# Designing a minibinder against a tail fiber assembly protein

The binder covers an exposed strand and an adjoining proline-rich loop on a tail fiber assembly protein from Enterobacteriaceae. The strand offers backbone hydrogen bonds, while the loop offers nonpolar surface and further backbone groups.

Target sequence: MDFRMSEQPRTITIYNLLAGTNEFIGEGDAYIPPHTGLPANSTNIAPPDIPAGFVAVFNSDDASWHLVEDHRGKTVYDVASGDALFISELGPLPENVTWLSPEGEYQKWNGTAWVKDAEAEKLFRIREAEETKNNLMQVASEHIAPLQDAADLEIATEEE

Starting minibinder, 83 residues: SEEIKKEVEKVVKEFIKNNPGSKNIAIARPIESEEDVEEVREGAYKIMEEVKSKVDFLRISVYLREEGENVGNFEYMKRYEEQ

Predicted structure:
């Protein structure tokens, strides 16, 4: 409903909006002097009933409200990676997330729950063993490589 | 001037007196000169300190008008914590 200015001062109910986003932040009472408009960041149009888990956001262009899911301050988990995602913006949950946290390393999402990923754990153990072996060979080669070069030179010298 | 500062204080006090159940209050205030902006601000901050225990939220929305047109908007607001 359009707000119309009055020649008389009046008290009216207003609905306050968060600057920038137009999220409804509370009903109040406004004193309006003659020939004066609404306070900034407010509307005289009441929001709808707001269900739990939602907020109302006002669209100034068409003077209407819409309800938006509010998951801010909560954490979800990406089902592919297990990475935590903190929700800081309004709107529906991202796709491919769960409320359930993985219970440690080497977990995979089976569509309903996190389960142990025995194959990934096995592969990690194999790589860890390879890295340990390579590390031992690296240390050894730092002592052997100069000696081997000298022996190769000696062999080549003799054959020639 | 002091008259503008006192008027801001008076309007808020009278509104609270006449509307004792109102805890979330907005006061719209047109002004006609940029020179008055500082005095309105001083009045707003002064009354906001004086009404701490009487309301939950006070907003003073100021419209600067020159030759009948709105050329500026200023917002002064205070939310009070419950004790």
């Amino acid at each position: 409903m359009d707000f119309r200015m009055s020649e008389q001062p009046r008290t009216i109910t207003i609905y306050n909006l968060l600057a920038g986003t137009n999220e409804f932040i509370g009903e109040g009472d406004a004193y309006i002097p003659p020939h004066t408009g609404l306070p900034a960041n407010s509307t005289n149009i009441a929001p709808p009933d707001i269900p739990a888990g939602f907020v109302a956001v006002f669209n100034s262009d068409d003077a209407s409200w819409h309800l938006v899911e509010d998951h801010r301050g909560k954490t979800v988990y990406d089902v592919a990676s297990g990475d935590a995602l903190f929700i800081s913006e309004l709107g529906p949950l991202p796709e491919n997330v769960t409320w359930l946290s993985p219970e440690g390393e080497y977990q995979k999402w089976n569509g309903t729950a996190w389960v142990k990923d025995a194959e990934a754990e096995k592969l990690f153990r194999i790589r860890e063993a390879e890295e340990t072996k390579n590390n031992l060979m690296q240390v050894a080669s730092e002592h052997i490589a100069p000696l081997q070069d000298a022996a190769d030179l000696e062999i080549a010298t003799e054959e020639e | 001037s002091e008259e503008i500062k006192k008027e801001v204080e008076k309007v808020v006090k009278e509104f609270i007196k006449n509307n004792p159940g109102s805890k979330n209050i907005a006061i719209a205030r047109p002004i006609e000169s940029e020179e008055d902006v500082e005095e309105v601000r001083e009045g707003a901050y002064k009354i906001m300190e004086e009404v701490k225990s009487k309301v939950d939220f006070l907003r003073i929305s100021v419209y600067l008008r020159e030759e009948g047109e709105n050329v500026g908007n200023f917002e002064y607001m205070k939310r009070y914590e419950e004790q």

The binder's first strand pairs with target Asp29 and Tyr31, its first helix rests against Tyr31, and its second strand faces the loop around target Pro39. All structures and binding outcomes here are computer predictions, not measurements. Each variant is compared with the template, the best design so far, and its replacements carry forward only if it becomes the new template.

## 1. What does P30A do?

Predicted affinity decreases sharply. Binder Pro30, in the first strand, rests against target Pro33, and with alanine no reliable binding arrangement emerges. The proline ring may supply both a fitted surface and backbone rigidity.

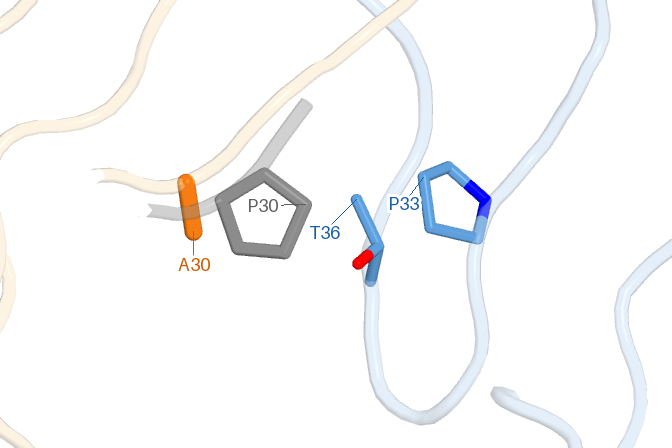
P30A beside target Pro33 and Thr36, with the old side chain gray, the new one orange and target residues blue. Dashes in these pictures mark polar contacts in a single prediction; some don't hold up in repeat predictions, and the text doesn't count them.

## 2. How does A28V fare?

Predicted affinity increases greatly, and this variant becomes the template. Binder position 28 keeps its backbone bond to target Tyr31, but where alanine touches Ile32, valine meets Pro33, Thr36 and Pro39. Its branched side chain probably fills the loop's nonpolar hollow better, outweighing the lost contact between binder Tyr63 and target Thr36.

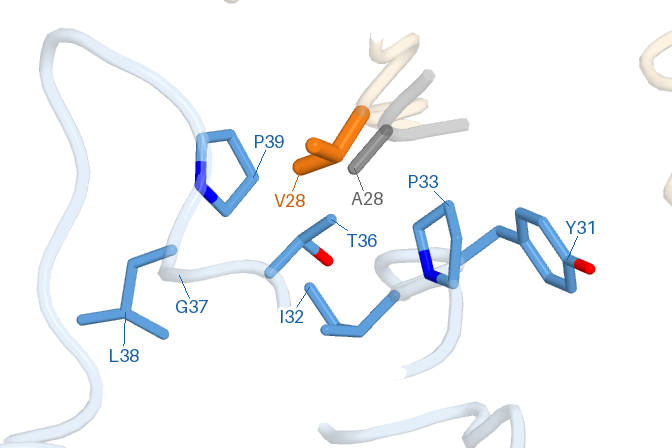
A28V among target Tyr31, Ile32, Pro33, Thr36 and Pro39.

## 3. What follows from V28A+S61G+N70S?

A large decrease in predicted affinity follows, with no dependable model of the complex. The variant undoes the valine gain and removes the side chain of second-strand Ser61, which touches target Pro39 and bonds to the Ala40 backbone. Binder Asn70 only grazes Ala40. The reversal is a likely contributor, though it is not isolated here.

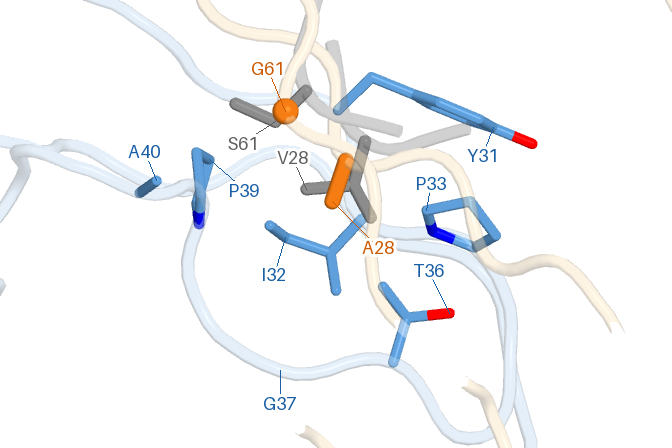
V28A+S61G near target Pro33, Thr36, Pro39 and Ala40.

## 4. What happens with A26I?

Predicted affinity decreases steeply, and the binder's placement becomes uncertain. Binder Ala26 lies within the strand pairing, bonding to the backbones of target Asp29 and Tyr31 while touching Ala30 and Pro39. Isoleucine branches close to the backbone and may crowd that pairing.

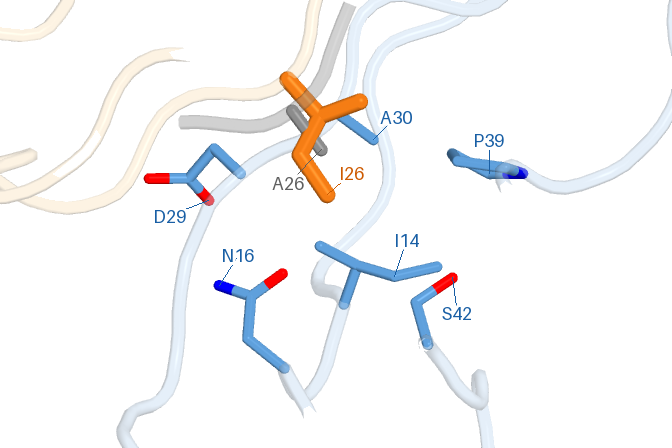
A26I near target Ile14, Asp29, Ala30 and Pro39.

## 5. How does A26Q+S61V compare?

Predicted affinity is essentially unchanged, so the template stays. Binder Gln26 keeps alanine's contacts, reaches target Ile14 and hydrogen-bonds to Asn16. Binder Val61 still touches target Pro39 but lacks serine's bond to Ala40, and binder Phe57 leaves target Asn16 and Ile25. Gains and losses may cancel. In this combination, at least, position 26 accepts a longer, flexible side chain.

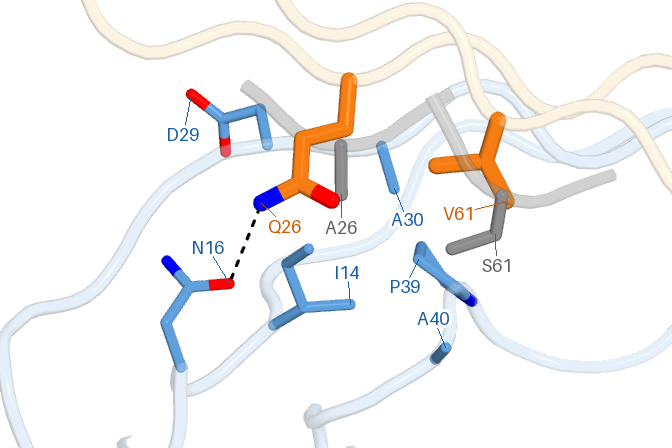
A26Q+S61V with target Ile14, Asn16, Pro39 and Ala40.

## 6. What is the effect of V28S?

Predicted affinity decreases. Binder Ser28 preserves the strand pairing and adds a hydrogen bond to the target Gly37 backbone, but gives up valine's packing against Pro33, Thr36 and Pro39. The polar bond apparently cannot repay the lost nonpolar contact.

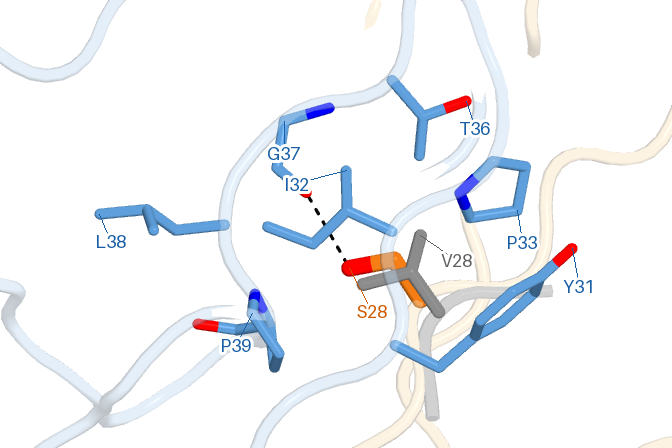
V28S beside target Pro33, Thr36, Gly37 and Pro39.

## 7. Where does I27S+V28L+R59Y lead?

Predicted affinity decreases greatly, and no convincing complex is modelled. In the template, binder Ile27 lies against target Tyr31, Val28 fits the loop, and Arg59 bonds to the backbones of target Leu17, Ala40 and Asn41. All these side chains change together, so the blame cannot be divided.

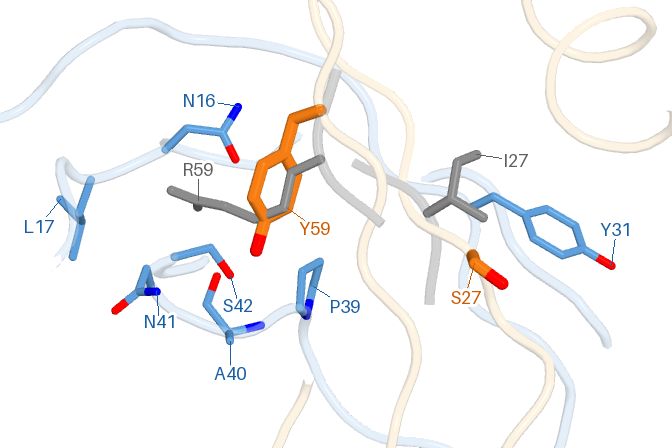
I27S+R59Y laid onto the template's pose, near target Leu17, Tyr31, Ala40 and Asn41.

## 8. What does P30V change?

It brings a large decrease in predicted affinity. Valine touches target Pro33 and Thr36 just as proline does, yet binder Val28 loses target Thr36 and binder Ser61 loses target Pro39. Together with the alanine result, this suggests that proline helps position the surrounding interface.

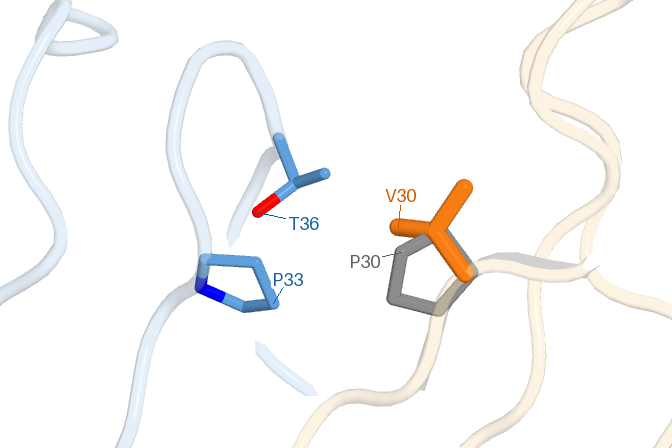
P30V against target Pro33 and Thr36.

## 9. How does V28L+S61D turn out?

Predicted affinity decreases markedly, leaving the binding geometry unresolved. Binder Val28 and Ser61 both touch target Pro39 in the template. Leucine may fit poorly there, and aspartate may bury a charge near backbone oxygens, but neither is tested alone.

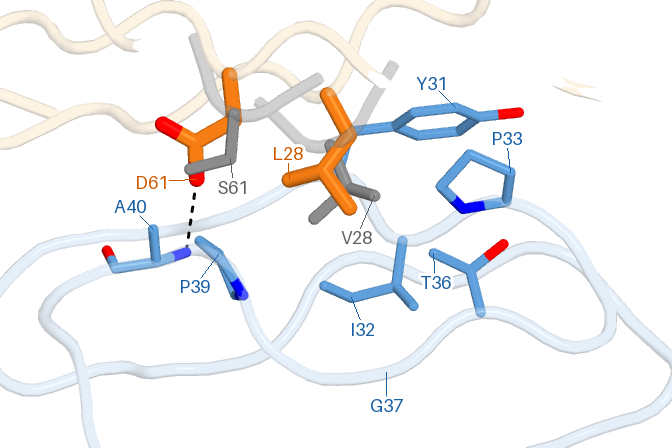
V28L+S61D around target Pro33, Thr36, Pro39 and Ala40.

## 10. What comes of I25A+R59L+N70P?

Predicted affinity decreases sharply, and the binder cannot be placed reliably. Binder Ile25 and Asn70 only brush the target in the template, whereas Arg59 makes side-chain hydrogen bonds that leucine cannot. That loss is a plausible cause, although the other replacements could disturb the binder's fold.

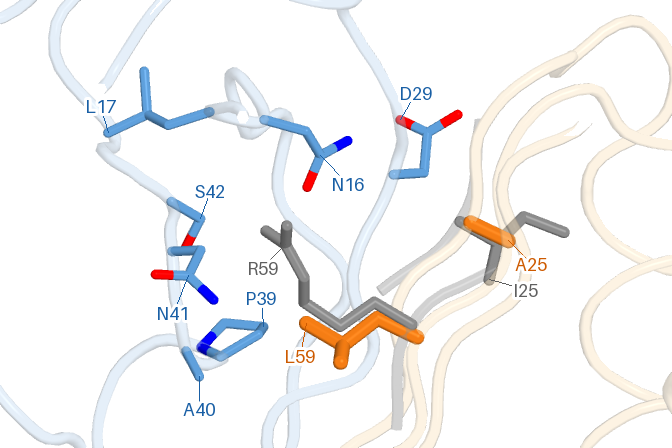
I25A+R59L near target Leu17, Asp29, Ala40 and Asn41.

## 11. What does P30M+F57H+N70W do?

The result is a steep decrease in predicted affinity. Binder Met30 keeps target Thr36 but loses Pro33, and His57 merely skims target Asn16, where phenylalanine covers both Asn16 and Ile25. Binder Trp70 gains contact with target Gly37, Leu38 and Pro39, but the added surface does not rescue the combination.

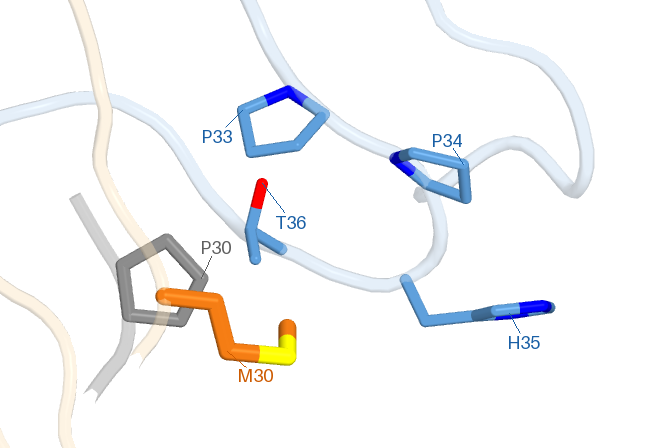
P30M beside target Pro33, Pro34, His35 and Thr36.

## 12. How does R59T fare?

Predicted affinity decreases. Arginine reaches from the binder's second strand to the backbones of target Leu17, Ala40 and Asn41, while threonine makes no lasting contact. It is probably too short to bridge the gap.

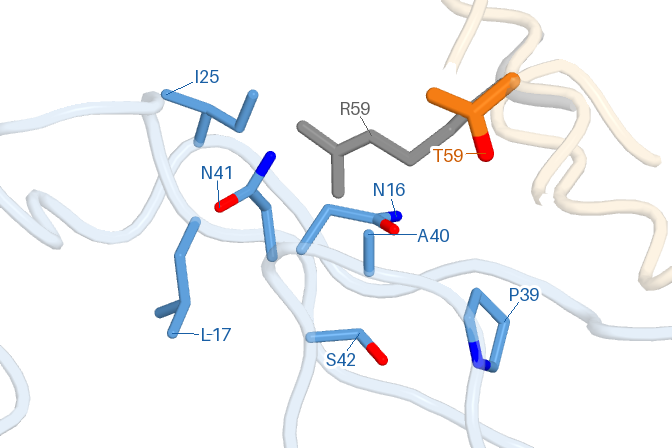
R59T facing target Leu17, Ala40 and Asn41.

## 13. What happens with N19L+Y63K?

Predicted affinity increases, making this the new template. In a binder loop, Leu19 settles against target Asp29, where asparagine only grazes Thr11. On the second strand, Lys63 keeps tyrosine's hydrogen bond to the target Leu38 backbone and adds contact with Gly37. Either replacement, or both, may help through closer packing.

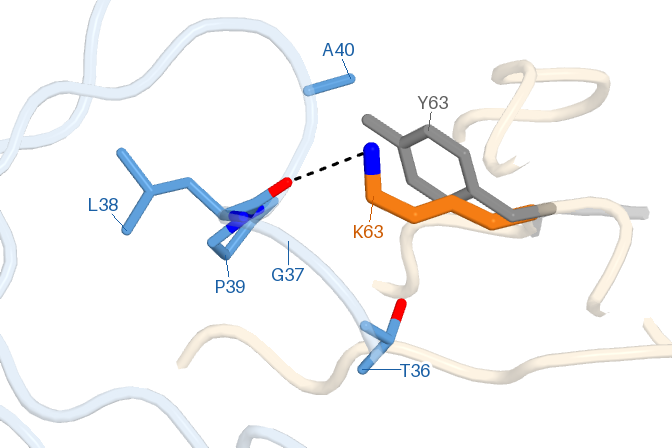
Y63K beside target Thr36, Gly37 and Leu38.

## 14. What is the effect of V28E?

Predicted affinity decreases greatly. Binder Glu28 touches the same target residues as valine, Pro33, Thr36 and Pro39, so its contacts alone do not explain the drop. A likely cost is stripping water from a charged group in a largely nonpolar site.

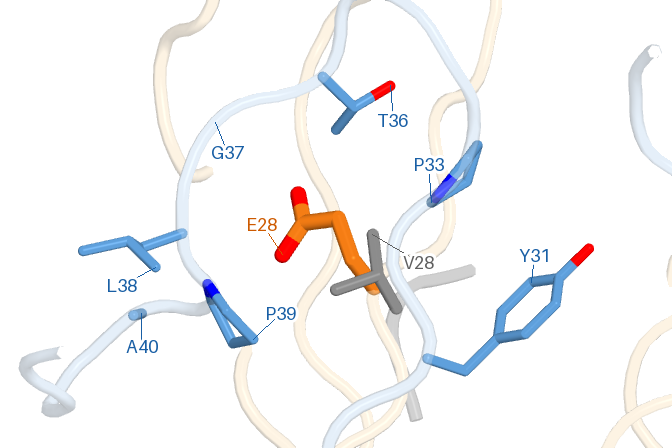
V28E among target Pro33, Thr36 and Pro39.

## 15. Where does N24D+A26F lead?

It leads to a large decrease in predicted affinity, without a trustworthy bound structure. Binder Asn24 bonds to the backbones of target Glu27 and Asp29, and Ala26 continues the pairing. Aspartate may be repelled by those acidic residues, and a rigid phenyl ring may not fit where flexible glutamine does.

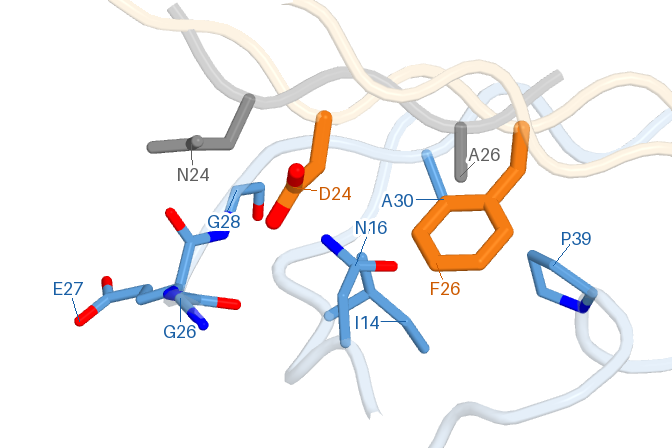
N24D+A26F laid onto the template's pose, near target Glu27, Ala30 and Pro39.

## 16. How does F15L+S22T+V28I compare?

Predicted affinity decreases sharply. In the binder's helix, Leu15 keeps target Thr11 and Tyr31 but loses phenylalanine's contact with Asp29 and Ala30. Binder Thr22 preserves serine's bond to Asp29, and Ile28 adds target Ile32 and Leu38 to valine's contacts. Reduced helix coverage or crowding at the loop could be responsible.

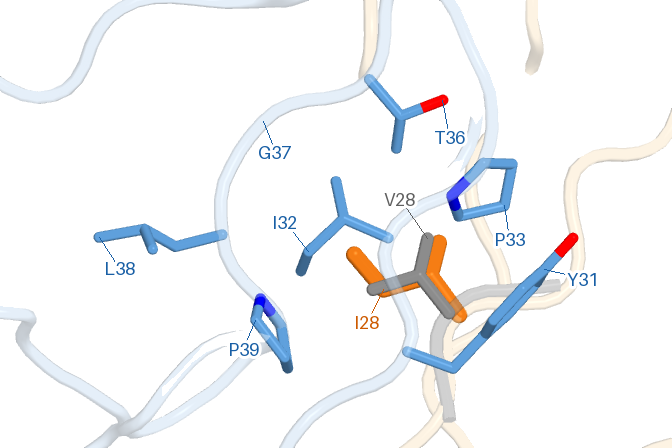
V28I among target Ile32, Pro33, Thr36, Leu38 and Pro39.

## 17. What comes of R59K+K63W+G68Q?

Predicted affinity increases, and the variant becomes the template. Binder Lys59 retains the bonds to the target Ala40 and Asn41 backbones and trades Leu17 for Asn16. Binder Trp63 gives up lysine's bond to target Leu38 but spreads across Met5, Thr36 and Gly37. Binder Gln68, formerly out of contact, just reaches Met5. Binder Arg65 and Asn70 also gain bonds to the backbones of target Pro34 and Leu38, respectively. The credit belongs to the combination.

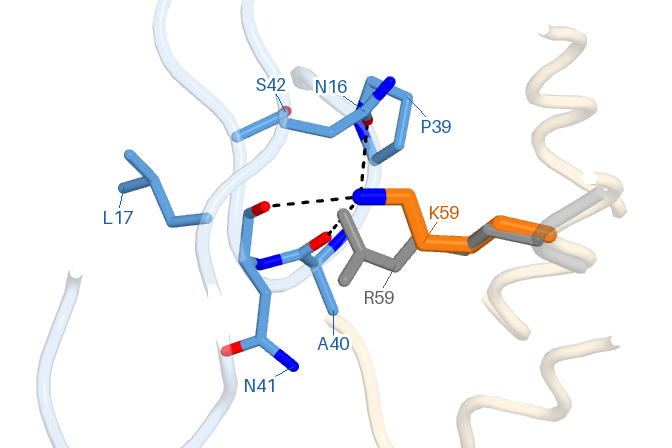
R59K facing target Asn16, Leu17, Ala40 and Asn41.

## Which design comes out best?

Variant 17 does, carrying N19L+A28V+R59K+Y63W+G68Q relative to the start, with far higher predicted affinity and a confidently modelled interface.

Final sequence: SEEIKKEVEKVVKEFIKNLPGSKNIAIVRPIESEEDVEEVREGAYKIMEEVKSKVDFLKISVWLREEQENVGNFEYMKRYEEQ

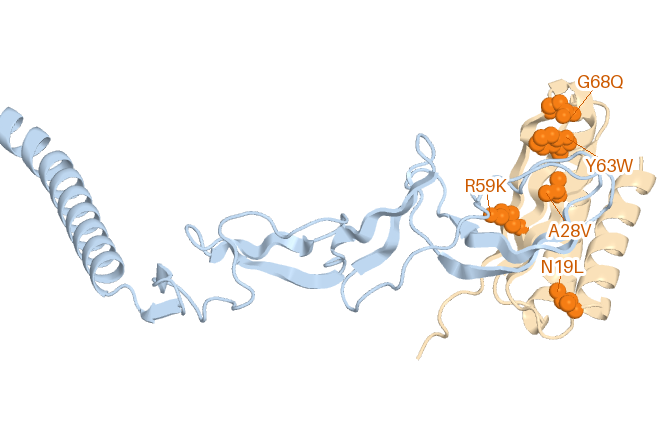
The final complex, with the target pale blue, the binder pale orange and side chains that differ from the start as orange spheres.

## What does this target want from a binder?

The predictions favor a binder strand that pairs with target Asp29 and Tyr31 through positions 24, 26 and 28. Single replacements give the clearest preferences: compact, nonpolar valine at 28, proline at 30, and alanine over isoleucine at 26. Binder Val11, Phe15 and Ile27 supply nonpolar cover for target Tyr31.

On the second strand, the predictions favor a long, positively charged hydrogen-bond donor at 59 and are compatible with a small residue at 61. Tryptophan at 63 and leucine at loop position 19 have support only in combinations.

They argue against polar or charged side chains at 28, replacing Pro30, and shortening 59 to threonine. Leucine or isoleucine at 28 and phenylalanine at 26 also warrant caution, since every combination containing them lowers predicted affinity.